Mutating a minibinder against CTLA-2-beta

The target was CTLA-2-beta from Protacanthopterygii, possibly a single domain of the protein.

Target sequence: MASERQDVDKEFEEWKEEHGKKYKSKEEEAKRKKIWLECRTRVIEHNKKYDSGESTFECGLNQMSDLEHHEICCGGRRSCRDEKNDS

The starting design was an 80-residue helical minibinder: GPPPYSPAEMAEVEAAFDRAMALADAGDDEGTLDQLLRILEKFPYYRKAVNYMRYMKGGYPKNIAPEVERRIDRVLRRAQ

A model of the two together, with the target as the first chain:
Amino acid sequence: MASERQDVDKEFEEWKEEHGKKYKSKEEEAKRKKIWLECRTRVIEHNKKYDSGESTFECGLNQMSDLEHHEICCGGRRSCRDEKNDS
Amino acid sequence: GPPPYSPAEMAEVEAAFDRAMALADAGDDEGTLDQLLRILEKFPYYRKAVNYMRYMKGGYPKNIAPEVERRIDRVLRRAQ
């Protein structure tokens, strides 16, 4: 149990380094880590389906694995509204 | 500027996208991918779907069958 937690914490630190993640506070980091953990859980569960032949592809973590779904839909922005600069 | 879809077309694609996101929320990544491909083949400029497909293309799915990967690349190329 404790060594599994340490392994996951180390995995998060490595993922942050790989994707150049810089959070503006410990509170922001904790929020983003929670989202990342949920994504990691979904990846693990999906890959069980791949291993059983139920899914045709594997999943993995990427640069957006610390984002909420609405942020993903907006290309990483907080809102999907058109911005003046994009027009 | 914004894509030139009629109000009826926008209603259609928004409903289809909501269904895709319901699949994603349920953890059905296979269904999400298929639904997004169907959306983008008909509505290649619908931004929410383009953004979600880029997320999925950006290394989230791996070992995708080559014909599916070509399909993804085609819809994203059209969205450029």

Its first and third helices lay against the target's helical stretch from H69 to C73, and the third also reached target N62 and M64. Its second helix and the loop after the third met a target loop running from S55 to G60. All structures were predicted, and computation rather than experiment decided whether a mutation strengthened binding, weakened it or left it alone. Each variant was made from, and compared with, the best design up to that point, called the parent sequence.

Variant 1. I64V shortened a binder loop residue that only grazed target F57. The result was a predicted loss, and the variant could not be placed reliably on the target. So faint a contact hardly explained this, though isoleucine's extra carbon may have helped support the loop.

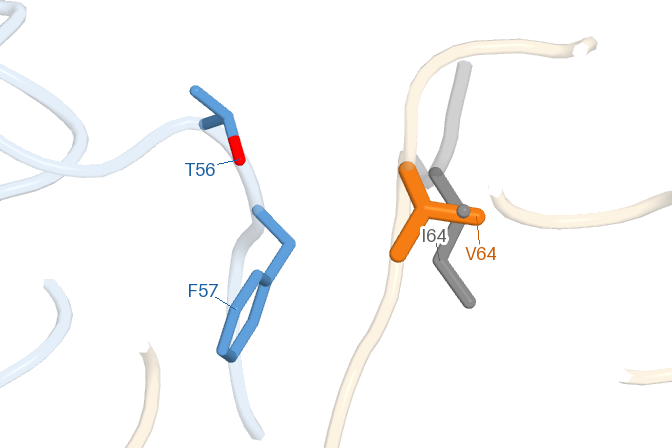
I64V near target T56 and F57, with the old side chain gray, the new one orange and target residues blue. Each close-up shows one of several predicted models, with close polar atoms joined by dashes; the text goes by what most predictions agree on, which may be fewer bonds.

Variant 2. Y60V replaced a binder loop tyrosine that rested on target V43 and C59 and hydrogen-bonded, backbone to backbone, with target G60. Predicted binding fell, and no dependable binding position emerged. Valine was probably too short to cover the nonpolar patch that the ring had reached.

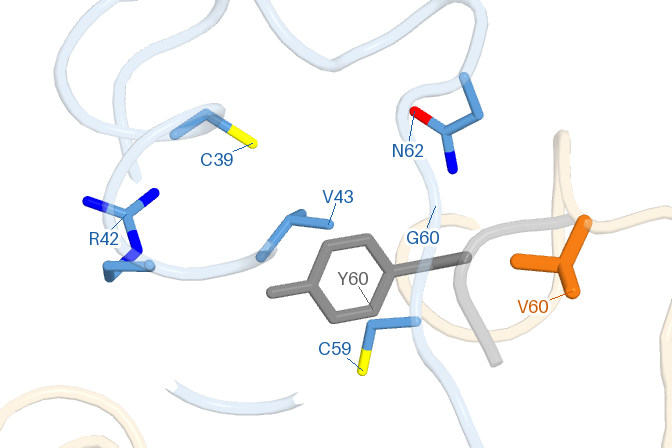
Y60V laid onto the earlier design's pose, near target V43, C59 and G60.

Variant 3. R47E reversed a charge in the binder's third helix, where the arginine sat close to target R77. This brought a predicted gain, and E47 entered the parent sequence. The glutamate merely brushed target C73, so the benefit likely came from ending the repulsion between like charges.

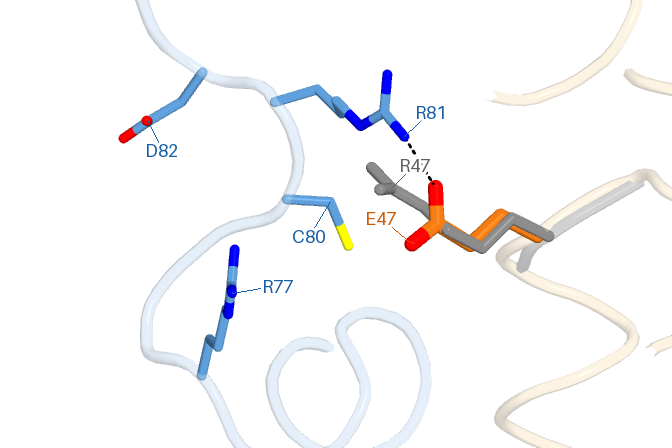
R47E with target R77, C80, R81 and D82.

Variant 4. E47D kept the negative charge but shortened the side chain that brushed target C73. A predicted loss followed. Aspartate made the same faint contact, so the interface offered no explanation, but its lower tendency to form helices may have mattered.

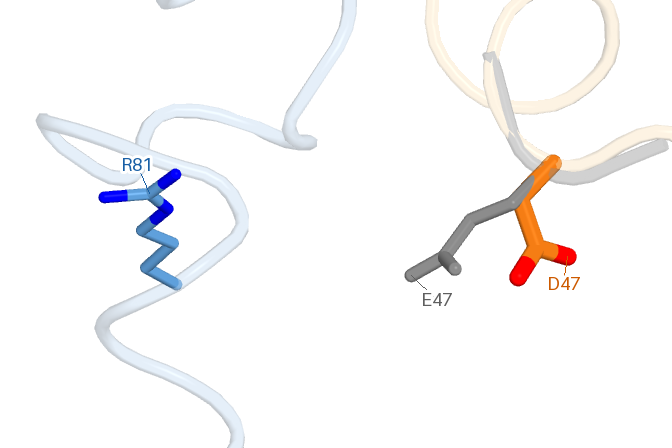
E47D beside target R81.

Variant 5. M56E put a charge in the binder's third helix, at a methionine with no consistent target contact. The predicted loss was large, and the arrangement of the complex became uncertain. Methionine may have been supporting the binder's own fold, a role that a charged group fills poorly.

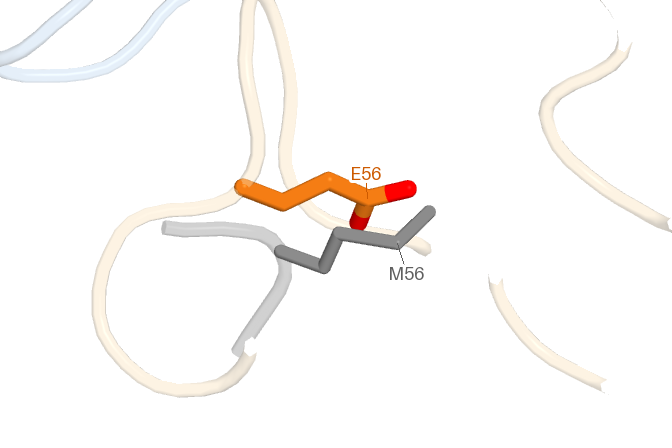
M56E, with no target residue close enough to be drawn.

Variant 6. Y55R changed a third-helix tyrosine that lay against target N62, M64 and I72 and hydrogen-bonded to N62 through its backbone. It produced a large predicted loss, with no trustworthy placement on the target. Arginine is long, but its flexible, charged side chain presumably suited this largely nonpolar site less well than a ring.

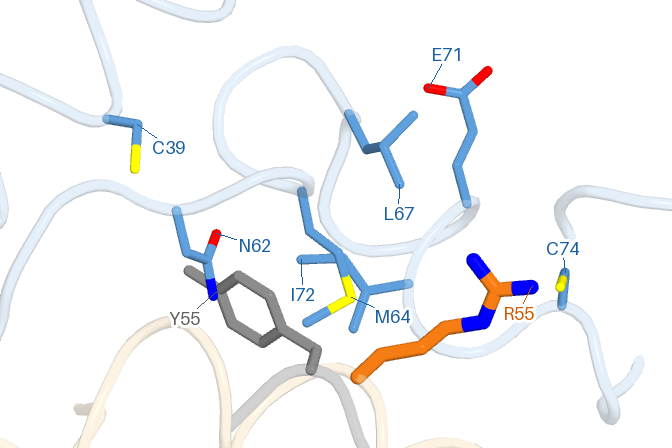
Y55R among target N62, M64 and I72.

Variant 7. Y55L put leucine in place of the same tyrosine, over target N62, M64 and I72. Predicted binding again dropped sharply, and the binder's position was unresolved. Hydrophobic character alone was apparently insufficient, which suggested a need for tyrosine's reach and flat face.

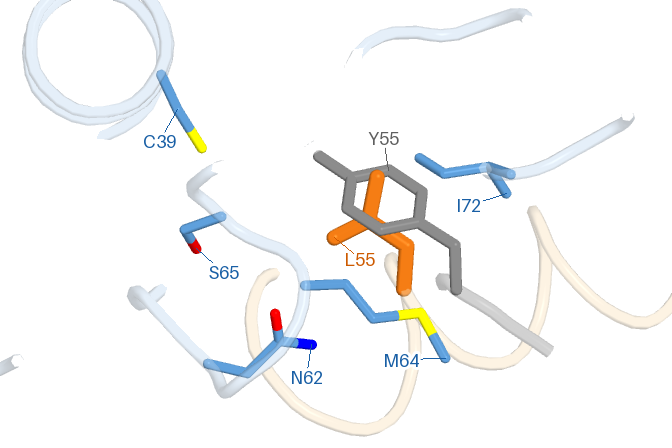
Y55L near target N62, M64 and I72.

Variant 8. E30L replaced a second-helix glutamate that hydrogen-bonded to target S55 and T56, including the T56 backbone, and leaned on T56 and F57. The outcome was a large predicted loss, without a reliable model of the complex. Leucine's side chain cannot accept hydrogen bonds, so it probably left this polar edge of the target without a partner.

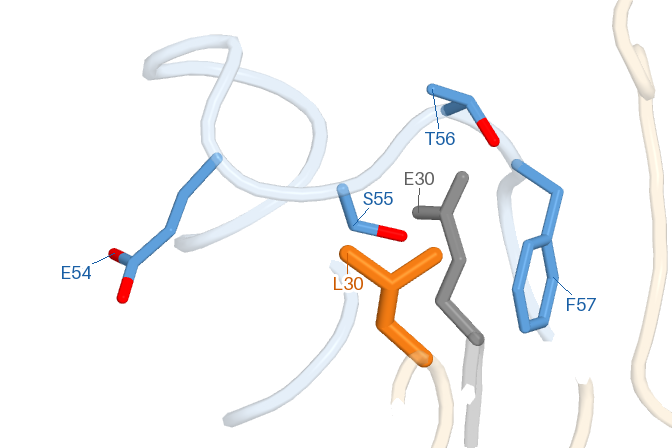
E30L beside target S55, T56 and F57.

Variant 9. P61G removed a binder loop proline that rested on target F57. It gave a large predicted gain and was carried forward. Glycine only skimmed target F57 and E58, but the surroundings shifted: binder M56 met target F57, binder N63 reached target Y50, and binder E30 packed against target S55 instead of T56. Hydrogen bonds from binder Y52 to target H69 and from the binder Y55 backbone to target N62 disappeared. Release from proline's rigid backbone plausibly let the loop settle better.

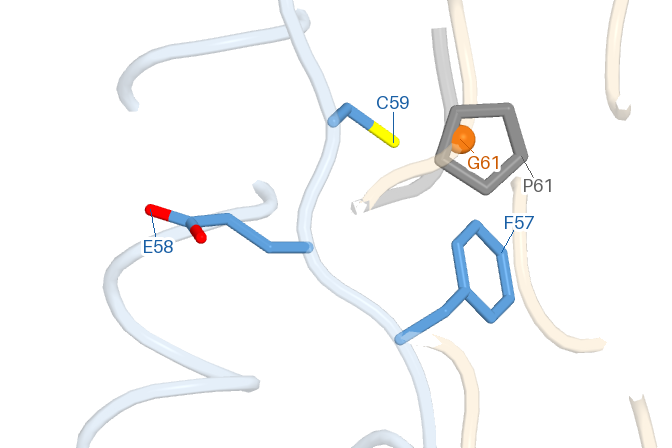
P61G next to target F57, E58 and C59.

Variant 10. D29K reversed the charge of a second-helix residue nestled against target H46, F57 and C59. The predicted loss was large. Lysine touched the same residues, while binder Y55 regained its backbone bond to target N62 and binder A65 left target T56. These shifts explained little, and a positive charge near target R42 and H46 seemed the likelier cause.

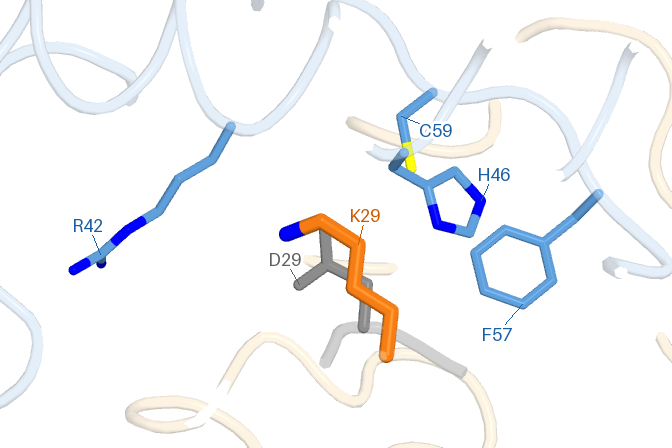
D29K with target R42, H46, F57 and C59.

Variant 11. Y55E placed an acid at the binder tyrosine that now lay on target M64 and I72. Another large predicted loss resulted, with no clear way for the chains to dock. Basic, aliphatic and acidic replacements had all fared badly, pointing to the aromatic ring as the feature this site favored.

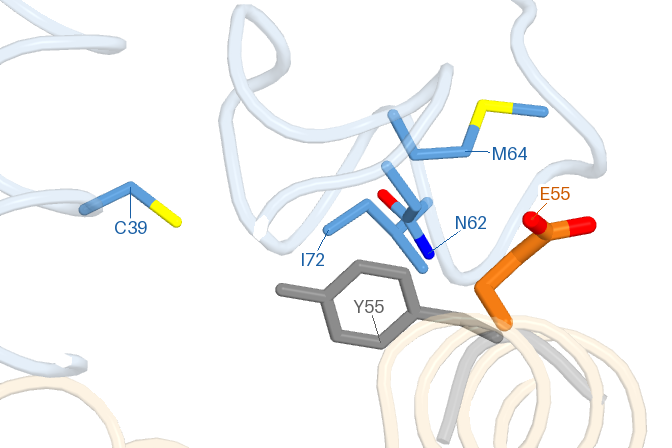
Y55E near target N62, M64 and I72.

Variant 12. Y60Q put glutamine at the binder tyrosine that covered target V43 and C59 and paired with the target G60 backbone. Predicted binding suffered a large loss. Glutamine kept the backbone bond and the C59 contact but missed V43. Binder D29 also left target C59 and binder A65 left target T56, although binder E30 returned to T56. As with valine, the likely problem was the missing broad ring.

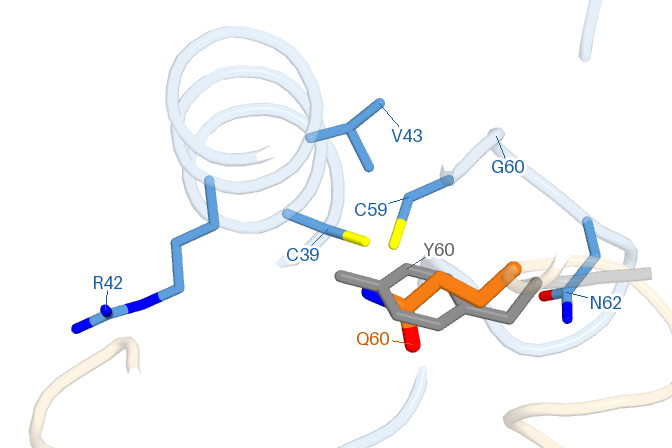
Y60Q with target V43, C59 and G60.

Variant 13. M56S shrank the binder methionine, which by now touched target F57. This meant a large predicted loss. Serine made no lasting target contact. Since glutamate had been harmful even before the F57 contact appeared, methionine's nonpolar bulk probably served the binder's own packing too.

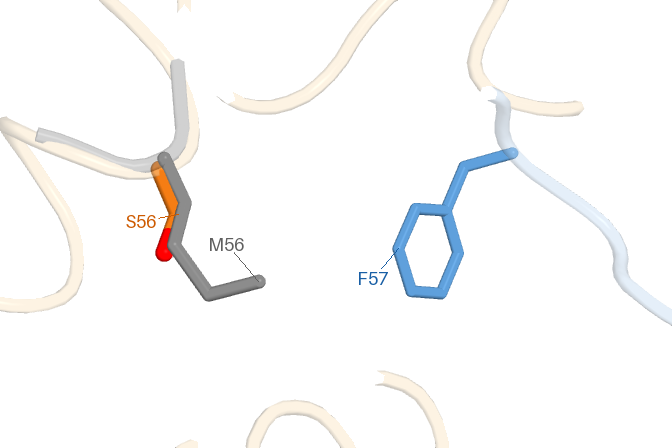
M56S near target F57.

Variant 14. D25Y replaced a first-helix aspartate that hydrogen-bonded to target H69. A predicted gain made this the new parent sequence. Tyrosine lay against the histidine instead, and contact between the rings may have been worth more than an exposed hydrogen bond competing with water.

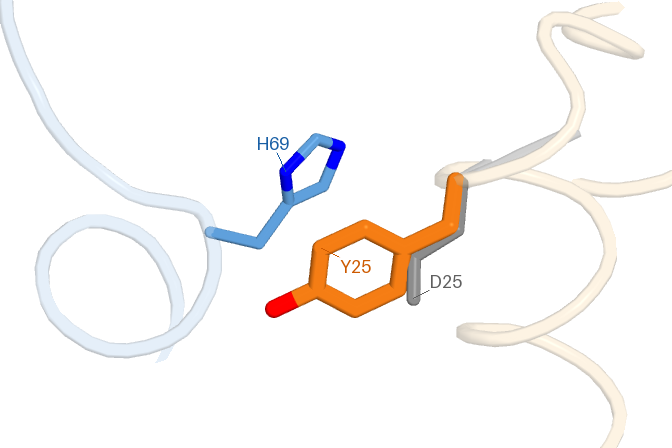
D25Y beside target H69.

Variant 15. F17L/E30D/K62E/I64N changed four binder residues together. F17 had rested on target C73, E30 had bonded to target S55 and T56, K62 had paired with the target E58 backbone, and I64 had touched target F57. The combination gave a large predicted loss. In the binder, L17 lost C73, D30 held S55 but not T56, and E62 scarcely reached E58. Binder Y60 lost target V43 and G60, and binder N63 lost its bond to target E58. New hydrogen bonds, including binder N64 to target Y50 and E58 and binder Y55 to target R42, evidently did not compensate. Disrupted pairing between the loops was a plausible cause, but no single mutation could be blamed.

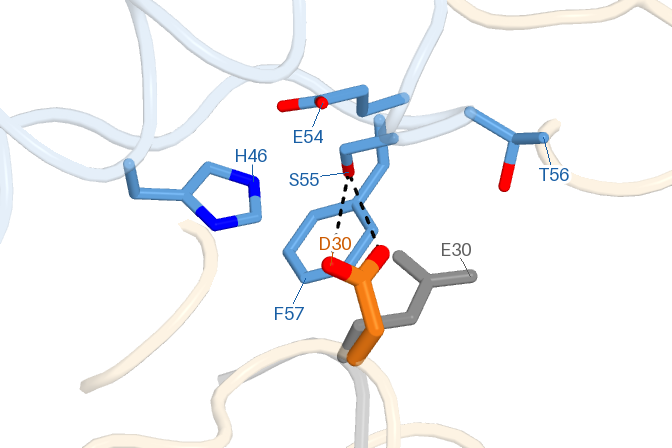
E30D, one of this variant's mutations, with target S55, T56 and F57.

Variant 16. E30D/T32I/G61L/E69L altered the binder glutamate bonded to target S55 and T56, the glycine skimming target F57 and E58, and two residues with no regular target contact. Together they yielded a predicted gain and were kept. Binder D30 gave up T56, retained S55 and formed a salt bridge with target K49. Binder L61 rested on F57, while I32 and L69 made no steady contact. Elsewhere, binder M21 reached target C73 and binder Y55 regained target N62, while binder M56 and V68 left target F57 and T56, respectively. The salt bridge and leucine packing may both have helped, but neither was tested alone, and E30D had also appeared in a losing combination.

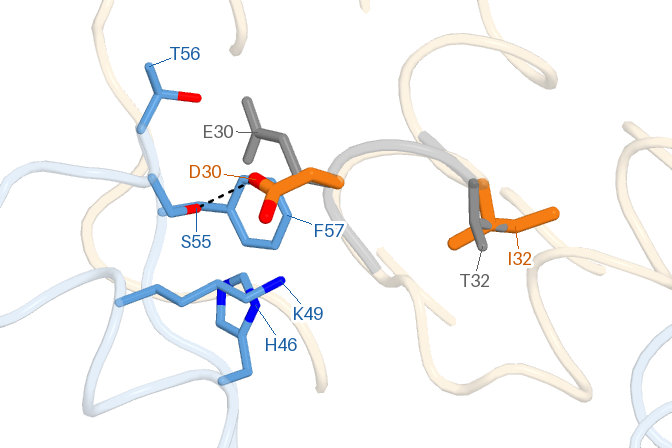
E30D and T32I, with target H46, K49, S55, T56 and F57.

That variant was the best overall. It carried D25Y/E30D/T32I/R47E/P61L/E69L relative to the start and showed a large predicted gain over it, with a confidently modelled interface.

Final sequence: GPPPYSPAEMAEVEAAFDRAMALAYAGDDDGILDQLLRILEKFPYYEKAVNYMRYMKGGYLKNIAPEVLRRIDRVLRRAQ

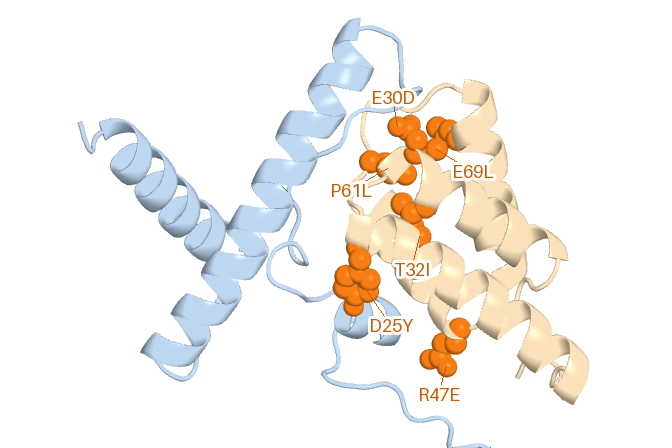
The whole final complex, with the target pale blue, the binder pale orange and side chains that differ from the start as orange spheres.

For this target, the predictions favored aromatic rings at binder positions 55, over target M64 and I72, and 60, over target V43 and C59. Tyrosine was also preferred to aspartate at 25, against target H69. Around target F57, the final binder gathered D29, D30, L33, L61 and I64, while its Y60, K62 and A65 paired with the target backbone. Binder F17, M21 and N51 covered target C73, though these were not tested individually.

The favored binder also had acids at 29, near target H46, and at 30, by target S55 and K49, with glutamate at 47, methionine at 56 and isoleucine at 64. Position 61 did better with glycine than proline, and accepted leucine in combination. The predictions argued against positive charge at binder 29 or 47, a purely nonpolar side chain at 30, small or charged replacements at 56, and giving up the ring at 55 or 60.